# Redesigning a minibinder against an ArsR family regulator

The target is an ArsR family transcriptional regulator from Alphaproteobacteria: MDMNEALMALDNPIRRRILVWLKDRSNFPPPLPEHADVDGVCVGYIQEKAGVSQSTISTYMSLLKRAGLVASERHGRFTFYRRNEPAIRTFLDRLGGEIGQGGHSSEDIDE

The starting binder has 90 residues: MKTRKERVKTLKEVRKEFVKEFKKNKVPKEGQKKILDDINHVPDTPEEAEHALQMFEQYIFVVLKKNGIKEKDTIKLTEKLIKKLRRVFD

Predicted structure:
């Protein structure tokens, strides 16, 4: 997990909104029956809900994926995205540890 | 790959073919506009073209389904439209 890459990926309200929407599959229309067991939401639904262009949504999902905040899976010609819950939890824990209450003293730095 | 001028000309022809398919399949005007607006950009490299076609396919599919086209017809129409759009980059 690269903290700077995660912070940069989240420096956009629509990208943060995408992560929020992905918390609950009911934020999107039902999938095709053959996709009912696929974990995630197809990029076409994400694009339609966000109301942005193809090039914009492609860039946004790439930034979130490179940061490790989402994972993708191809199913036929469809690409599905889901939240990377362990990575998101790690990011929030690290950010909280660095700038939140109970941060480490400089004395704990051993490198 | 065609010149940019040739690709723009081919895209104009393909857009007309899209409109014919939309009429044949009774696609509502709202759905037609969303799709036609999304395909306005012409990628400059084969790698960009393949990525763009994949993204267009997924968006076209979603828009058609949301606009009431039956699932079986949505799949077939989407594939037909992508085949036409691929000609822009031949």

The site combines a helical surface, including the target's Val43, Gly44, Tyr45, Gln47, Glu48 and Gln54, with loop and strand residues such as its Leu32, Arg77 and Phe78. The binder meets it mainly through helix 3. All structures and binding effects here are computed estimates, and none has been tested experimentally.

Each round modifies the best design so far. Residues belong to the binder unless assigned to the target.

## Round 1: Gln54Pro/Phe56Gln

Q: What does Gln54Pro/Phe56Gln do in helix 3?

A: Predicted binding is weaker, and the pair is dropped. Gln54 originally grazes target Arg74, while Phe56 rests against target Gln54. The variant cannot be placed reliably. Proline may disturb the helix here, but its effect is not isolated.

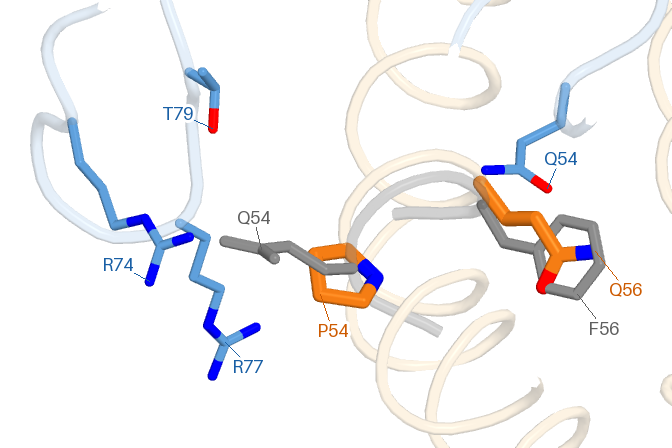
Gln54Pro/Phe56Gln near target Gln54, Arg74 and Arg77, with old side chains gray, new ones orange and target residues blue. Only one of the repeated predictions is pictured each time, with dashes for its possible hydrogen bonds; a bond that most other predictions lack is treated as absent in the text.

## Round 2: Tyr59Phe/Lys65Leu

Q: How does Tyr59Phe/Lys65Leu fare in the same helix?

A: It ranks higher and is carried forward. Phe59 lies against target Gln47 and Glu48 as tyrosine did, so that packing needs no hydroxyl. Position 65 loses its charge and trades contact with target Leu32 for a light touch on target Tyr45. Either replacement could explain the gain.

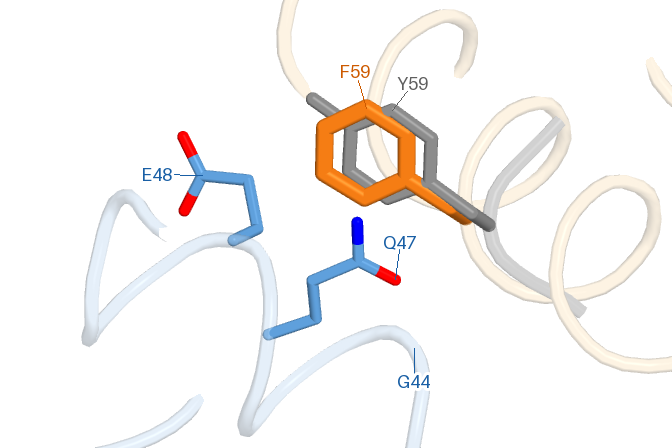
Tyr59Phe beside target Gly44, Gln47 and Glu48.

## Round 3: Gln54Glu/Phe56Asn

Q: What follows from Gln54Glu/Phe56Asn?

A: The pair is predicted to be neutral and is not kept. Glu54 turns a faint contact with target Arg74 into a salt bridge. However, the smaller Asn56 hardly reaches target Gln54, Asp38 loses its hold on that residue, and Met55 leaves target Ser58. Gains and losses may cancel.

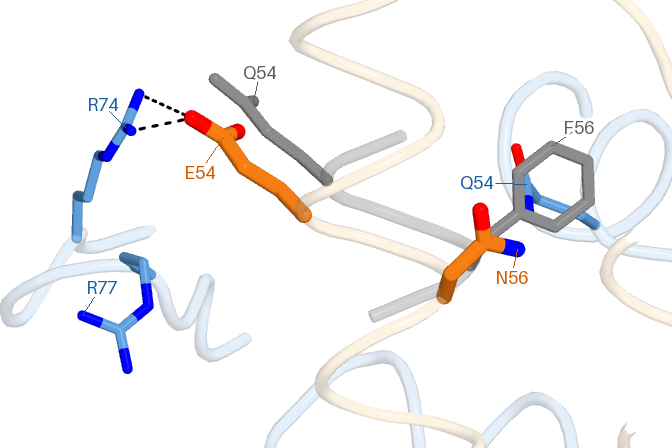
Gln54Glu/Phe56Asn with target Gln54, Arg74 and Arg77.

## Round 4: Phe59Tyr/Glu71Val

Q: Where does Phe59Tyr/Glu71Val rank?

A: It ranks lower and is set aside. Beforehand, Phe59 meets target Gln47 and Glu48, and Glu71 in helix 4 touches target Leu32 near the like-charged target Glu34. Valine should remove that repulsion, yet no dependable bound arrangement emerges, leaving the cause unclear.

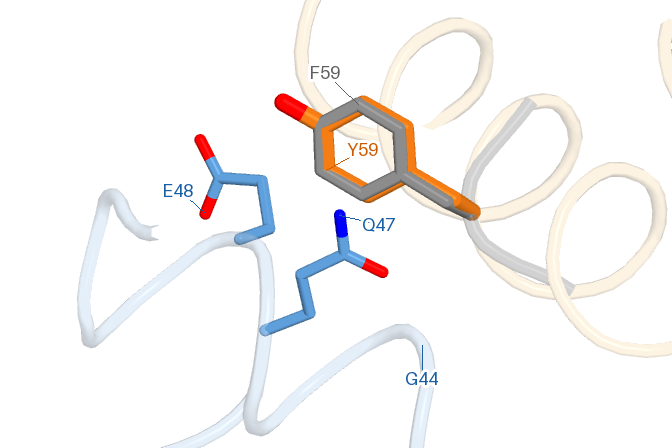
Phe59Tyr beside target Gly44, Gln47 and Glu48.

## Round 5: His41Gln/Phe61Pro

Q: What happens with His41Gln/Phe61Pro, in a loop and helix 3 respectively?

A: The modelled interaction gets stronger, and both are kept. His41 had brushed target Ser53 and Gln54, and Phe61 had leaned on target Leu32 and Phe78. Neither new residue makes a lasting contact. Elsewhere, Gln58 gains target Cys42, while Glu71 gains target Pro33 and escapes target Glu34. Proline often bends helices, so the binder may settle differently, though neither replacement is tested alone.

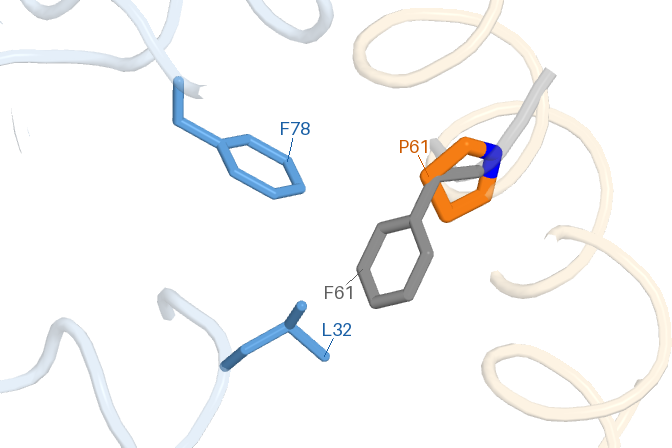
Phe61Pro near target Leu32 and Phe78.

## Round 6: Glu50Tyr/Val62Lys

Q: How does helix 3 respond to Glu50Tyr/Val62Lys?

A: Predicted binding is far weaker, so the pair is discarded. Glu50 had formed a salt bridge with target Arg77, and Val62 had nestled against target Gly44, Tyr45 and Glu48. The variant has no trustworthy placement. Tyrosine cannot supply the bridge, and lysine may be too long for valine's space.

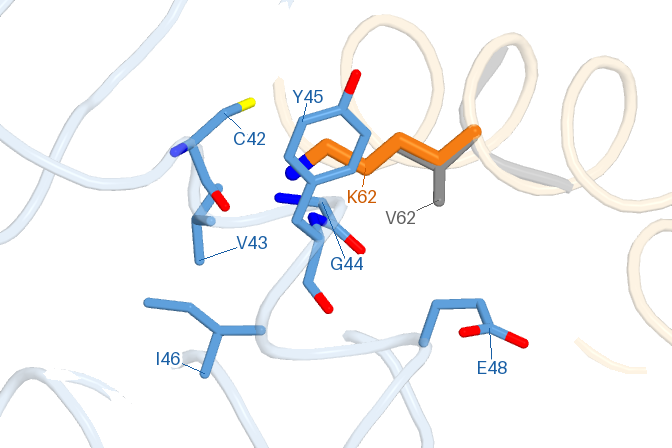
Val62Lys overlaid on the earlier pose, near target Gly44, Tyr45 and Glu48.

## Round 7: Glu71Asp/Arg86Trp

Q: What does Glu71Asp/Arg86Trp do in helix 4?

A: It underperforms badly in silico and is dropped. Asp71 retains the contact with target Pro33. Trp86 removes a positive charge near target Arg77 and finds no stable partner. These contacts do not explain the loss.

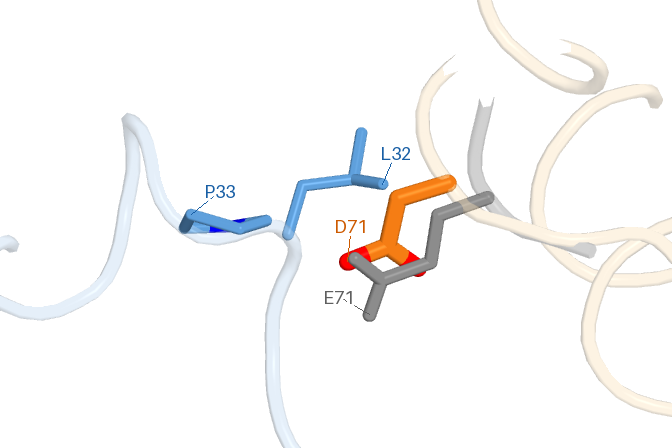
Glu71Asp beside target Leu32 and Pro33.

## Round 8: Phe56Pro/Leu65Ala

Q: What is the effect of Phe56Pro/Leu65Ala?

A: The design ranks far lower and is not kept. Phe56 had covered target Gln54, with Leu65 skimming target Leu32 and Tyr45. The new interface is uncertain, but both replacements remove hydrophobic surface, and proline may distort this part of helix 3.

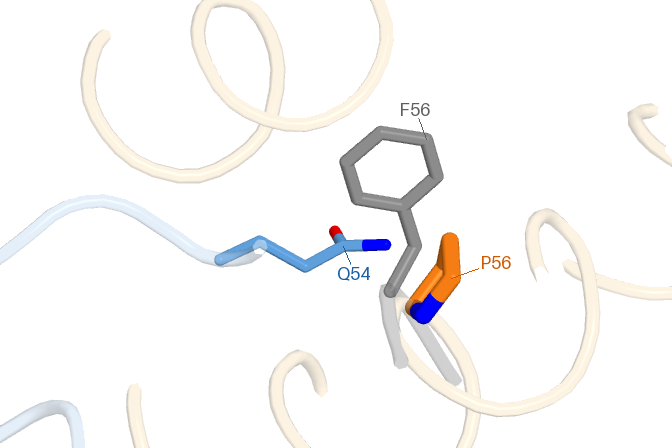
Phe56Pro beside target Gln54.

## Round 9: Ala52Leu/Glu71Phe

Q: How does Ala52Leu/Glu71Phe compare?

A: It is predicted to be strongly deleterious and is discarded. Ala52 in helix 3 had just reached target Gln54, and Glu71 had rested on target Pro33. Added bulk could crowd the interface or the binder's own fold, though there is no reliable complex to confirm this.

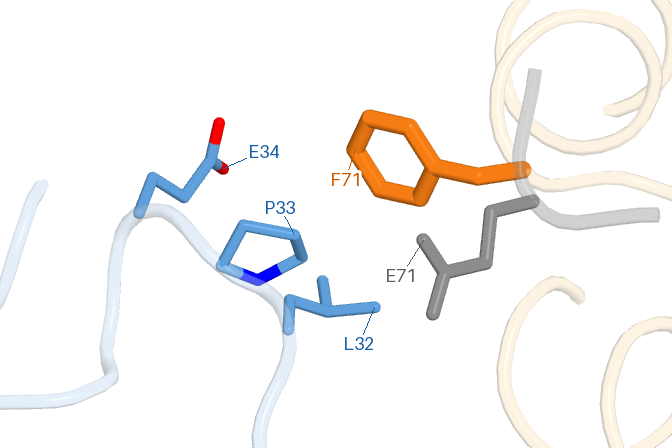
Glu71Phe near target Leu32, Pro33 and Glu34.

## Round 10: Asp38Asn/Leu65Met

Q: What comes of Asp38Asn/Leu65Met?

A: Predicted binding is about the same, so the best design so far stands. In helix 2, Asn38 keeps aspartate's hydrogen bond to target Gln47 but loses both the packing and the backbone hydrogen bond with target Gln54. Met65 meets target Leu32 more fully than leucine did, perhaps compensating.

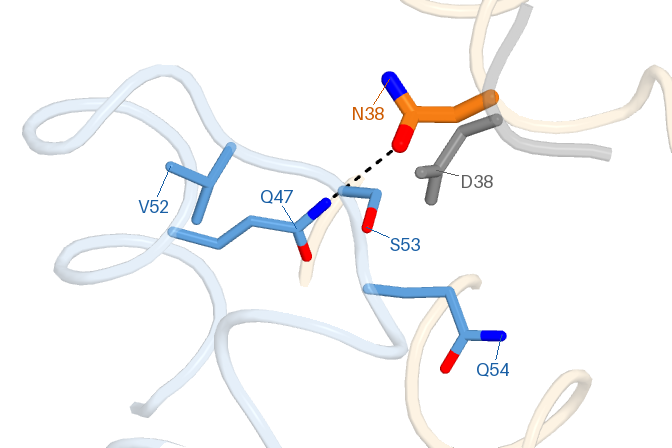
Asp38Asn with target Gln47, Ser53 and Gln54.

## Round 11: Val63Asp/Glu71Met

Q: Where does Val63Asp/Glu71Met land?

A: It ranks much lower and is dropped. Val63 had lightly touched target Glu48, and Glu71 had contacted target Pro33. The variant's position is unresolved. Aspartate in helix 3 may repel target Glu48, although losing Glu71 could also matter.

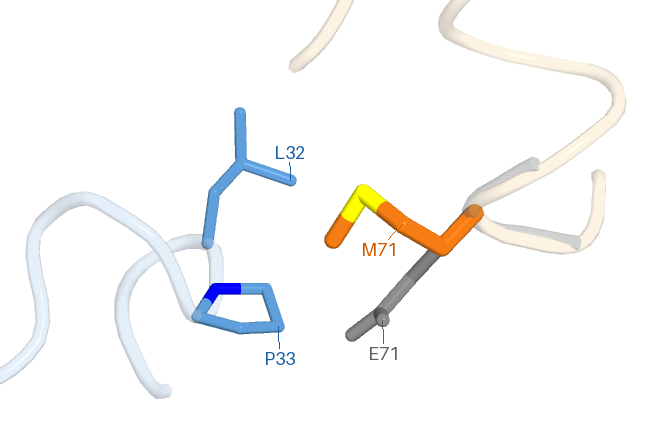
Glu71Met overlaid on the earlier pose, near target Leu32 and Pro33.

## Round 12: Glu57Ser/Val62His

Q: What does Glu57Ser/Val62His do in helix 3?

A: The modelled interaction gets much weaker, and neither is kept. Serine cannot reproduce Glu57's salt bridge to target Arg77. Histidine puts a polar ring where valine fitted against target Gly44, Tyr45 and Glu48. Both are plausible costs, but no convincing complex is found.

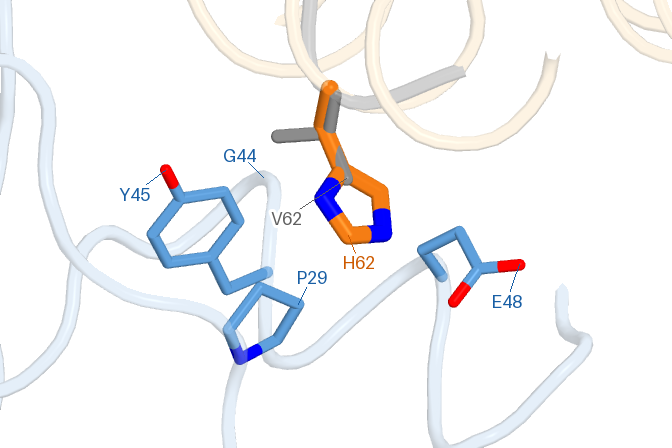
Val62His overlaid on the earlier pose, near target Gly44, Tyr45 and Glu48.

## Round 13: Glu13Lys/Phe59Tyr

Q: How does Glu13Lys/Phe59Tyr fare?

A: It outperforms the best design so far in silico and takes its place. Position 13, in helix 1, has no persistent target contact before or after. Tyr59 meets target Gln47 and Glu48 just as phenylalanine did. The contacts leave the gain unexplained, but it suggests that Glu71Val was the liability in round 4.

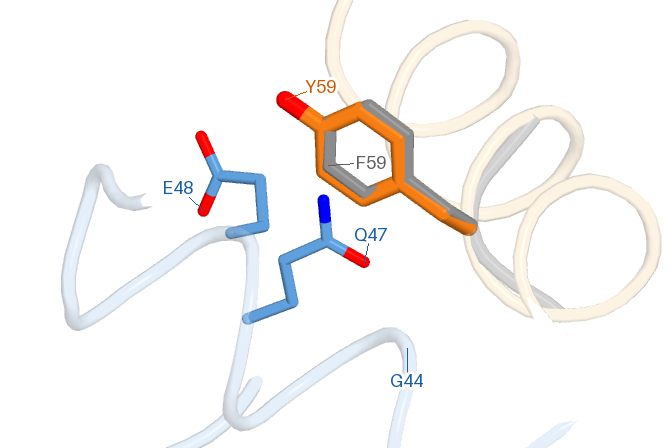
Phe59Tyr with target Gly44, Gln47 and Glu48.

## Round 14: Asp38Asn/Tyr59Phe

Q: What happens with Asp38Asn/Tyr59Phe?

A: The pair is predicted to be deleterious and is set aside. Asn38 again holds target Gln47 but loses target Gln54. Phe59 preserves the ring's contacts, while Lys34 gains packing with target Glu48 and Leu65 with target Leu32. The missing backbone hydrogen bond may go uncompensated this time, or tyrosine's hydroxyl may help.

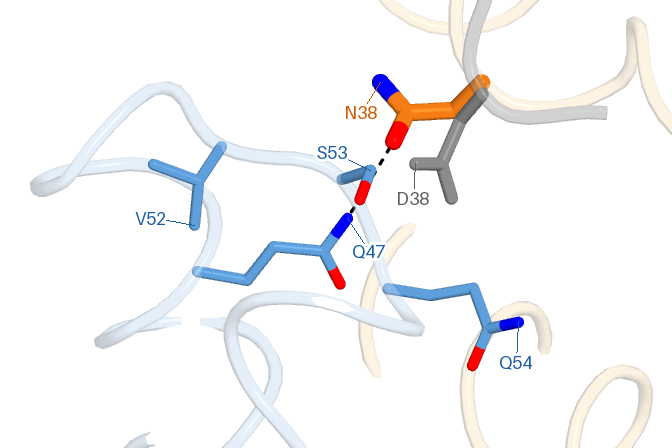
Asp38Asn near target Gln47, Ser53 and Gln54.

## Round 15: Met55Arg/Lys66Phe

Q: How does helix 3 take Met55Arg/Lys66Phe?

A: Predicted binding is much weaker, and the pair is discarded. Met55 had lain against target Val43 and Gln54, and Lys66 had paired with target Glu48. The variant docks with little certainty. Arginine probably suits that partly nonpolar patch poorly, and phenylalanine cannot form lysine's salt bridge.

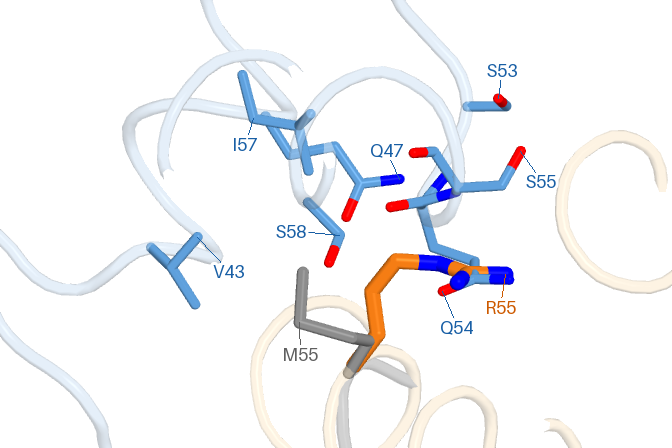
Met55Arg overlaid on the earlier pose, near target Val43, Gln54 and Ser58.

## Round 16: Val62Phe/Leu65Val

Q: What results from Val62Phe/Leu65Val?

A: It underperforms by a wide margin in silico and is dropped. No clear binding mode remains. Leu65 had only grazed target Leu32, whereas Val62 had sat against target Gly44, Tyr45 and Glu48. Crowding by the phenyl ring therefore seems the likelier cause.

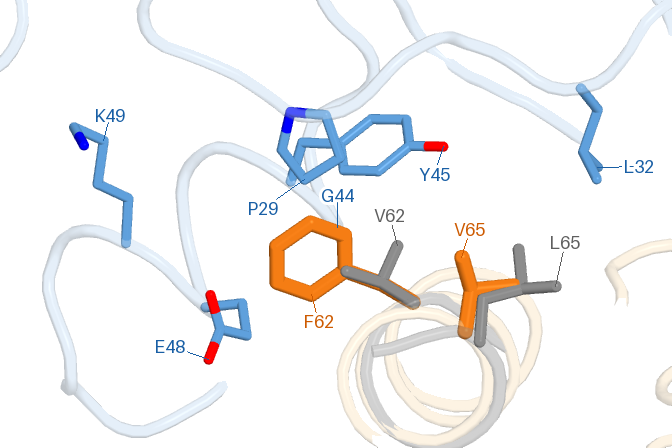
Val62Phe/Leu65Val overlaid on the earlier pose, near target Leu32, Gly44, Tyr45 and Glu48.

## Round 17: Val42Ile/Phe56Trp

Q: Where does Val42Ile/Phe56Trp rank?

A: It ranks higher and is kept. Loop position 42 makes no consistent target contact with either side chain. Trp56 rests on target Gln54 as phenylalanine did, and Gln41 gains a hydrogen bond to target Ser55. A broader ring, an adjusted loop or both could be responsible.

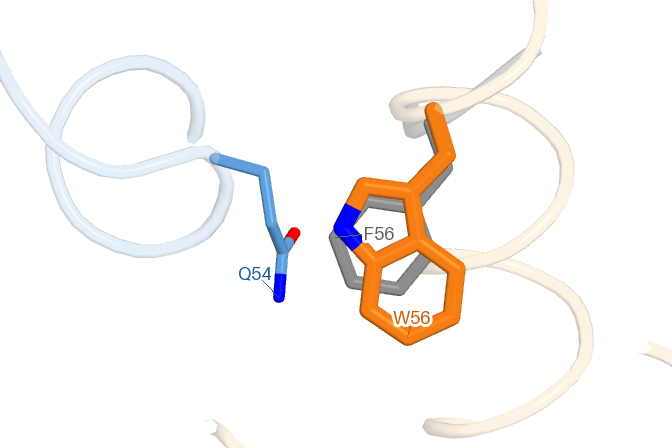
Phe56Trp beside target Gln54.

## What this target wants

The best design overall comes from round 17 and ranks far higher than the start. It carries Glu13Lys/His41Gln/Val42Ile/Phe56Trp/Phe61Pro/Lys65Leu, with Tyr59 restored.

Its sequence is: MKTRKERVKTLKKVRKEFVKEFKKNKVPKEGQKKILDDINQIPDTPEEAEHALQMWEQYIPVVLLKNGIKEKDTIKLTEKLIKKLRRVFD

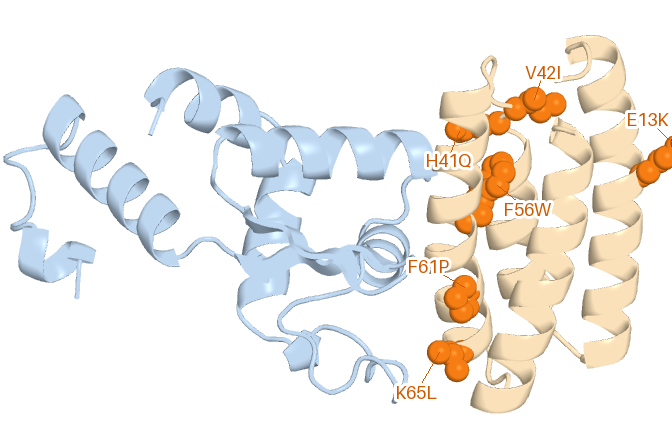
The final complex, with the target pale blue, the binder pale orange and side chains that differ from the start as orange spheres.

Because replacements came in pairs, preferences at single positions are inferences. The predictions favor a packing face on helix 3: flexible, nonpolar Met55 on target Val43, an aromatic ring at 56 on target Gln54, another at 59 on target Gln47 and Glu48, and compact Val62 against target Gly44 and Tyr45.

Around that face, the favored models pair Lys34 and Lys66 with target Glu48, and Glu57 with target Arg77. Hydrogen bonds link Asp38 to the target's Gln47 and Gln54 backbone, Gln41 to its Ser55, His51 to its Ser58, and Gln58 to its Thr79 backbone.

The predictions argue against enlarging position 62, putting arginine at 55 or aspartate at 63, giving up the salt bridges, or replacing Glu71 beside target Leu32 and Pro33. Proline appears to depend on location, accompanying a higher rank at 61 and lower ranks at 54 and 56.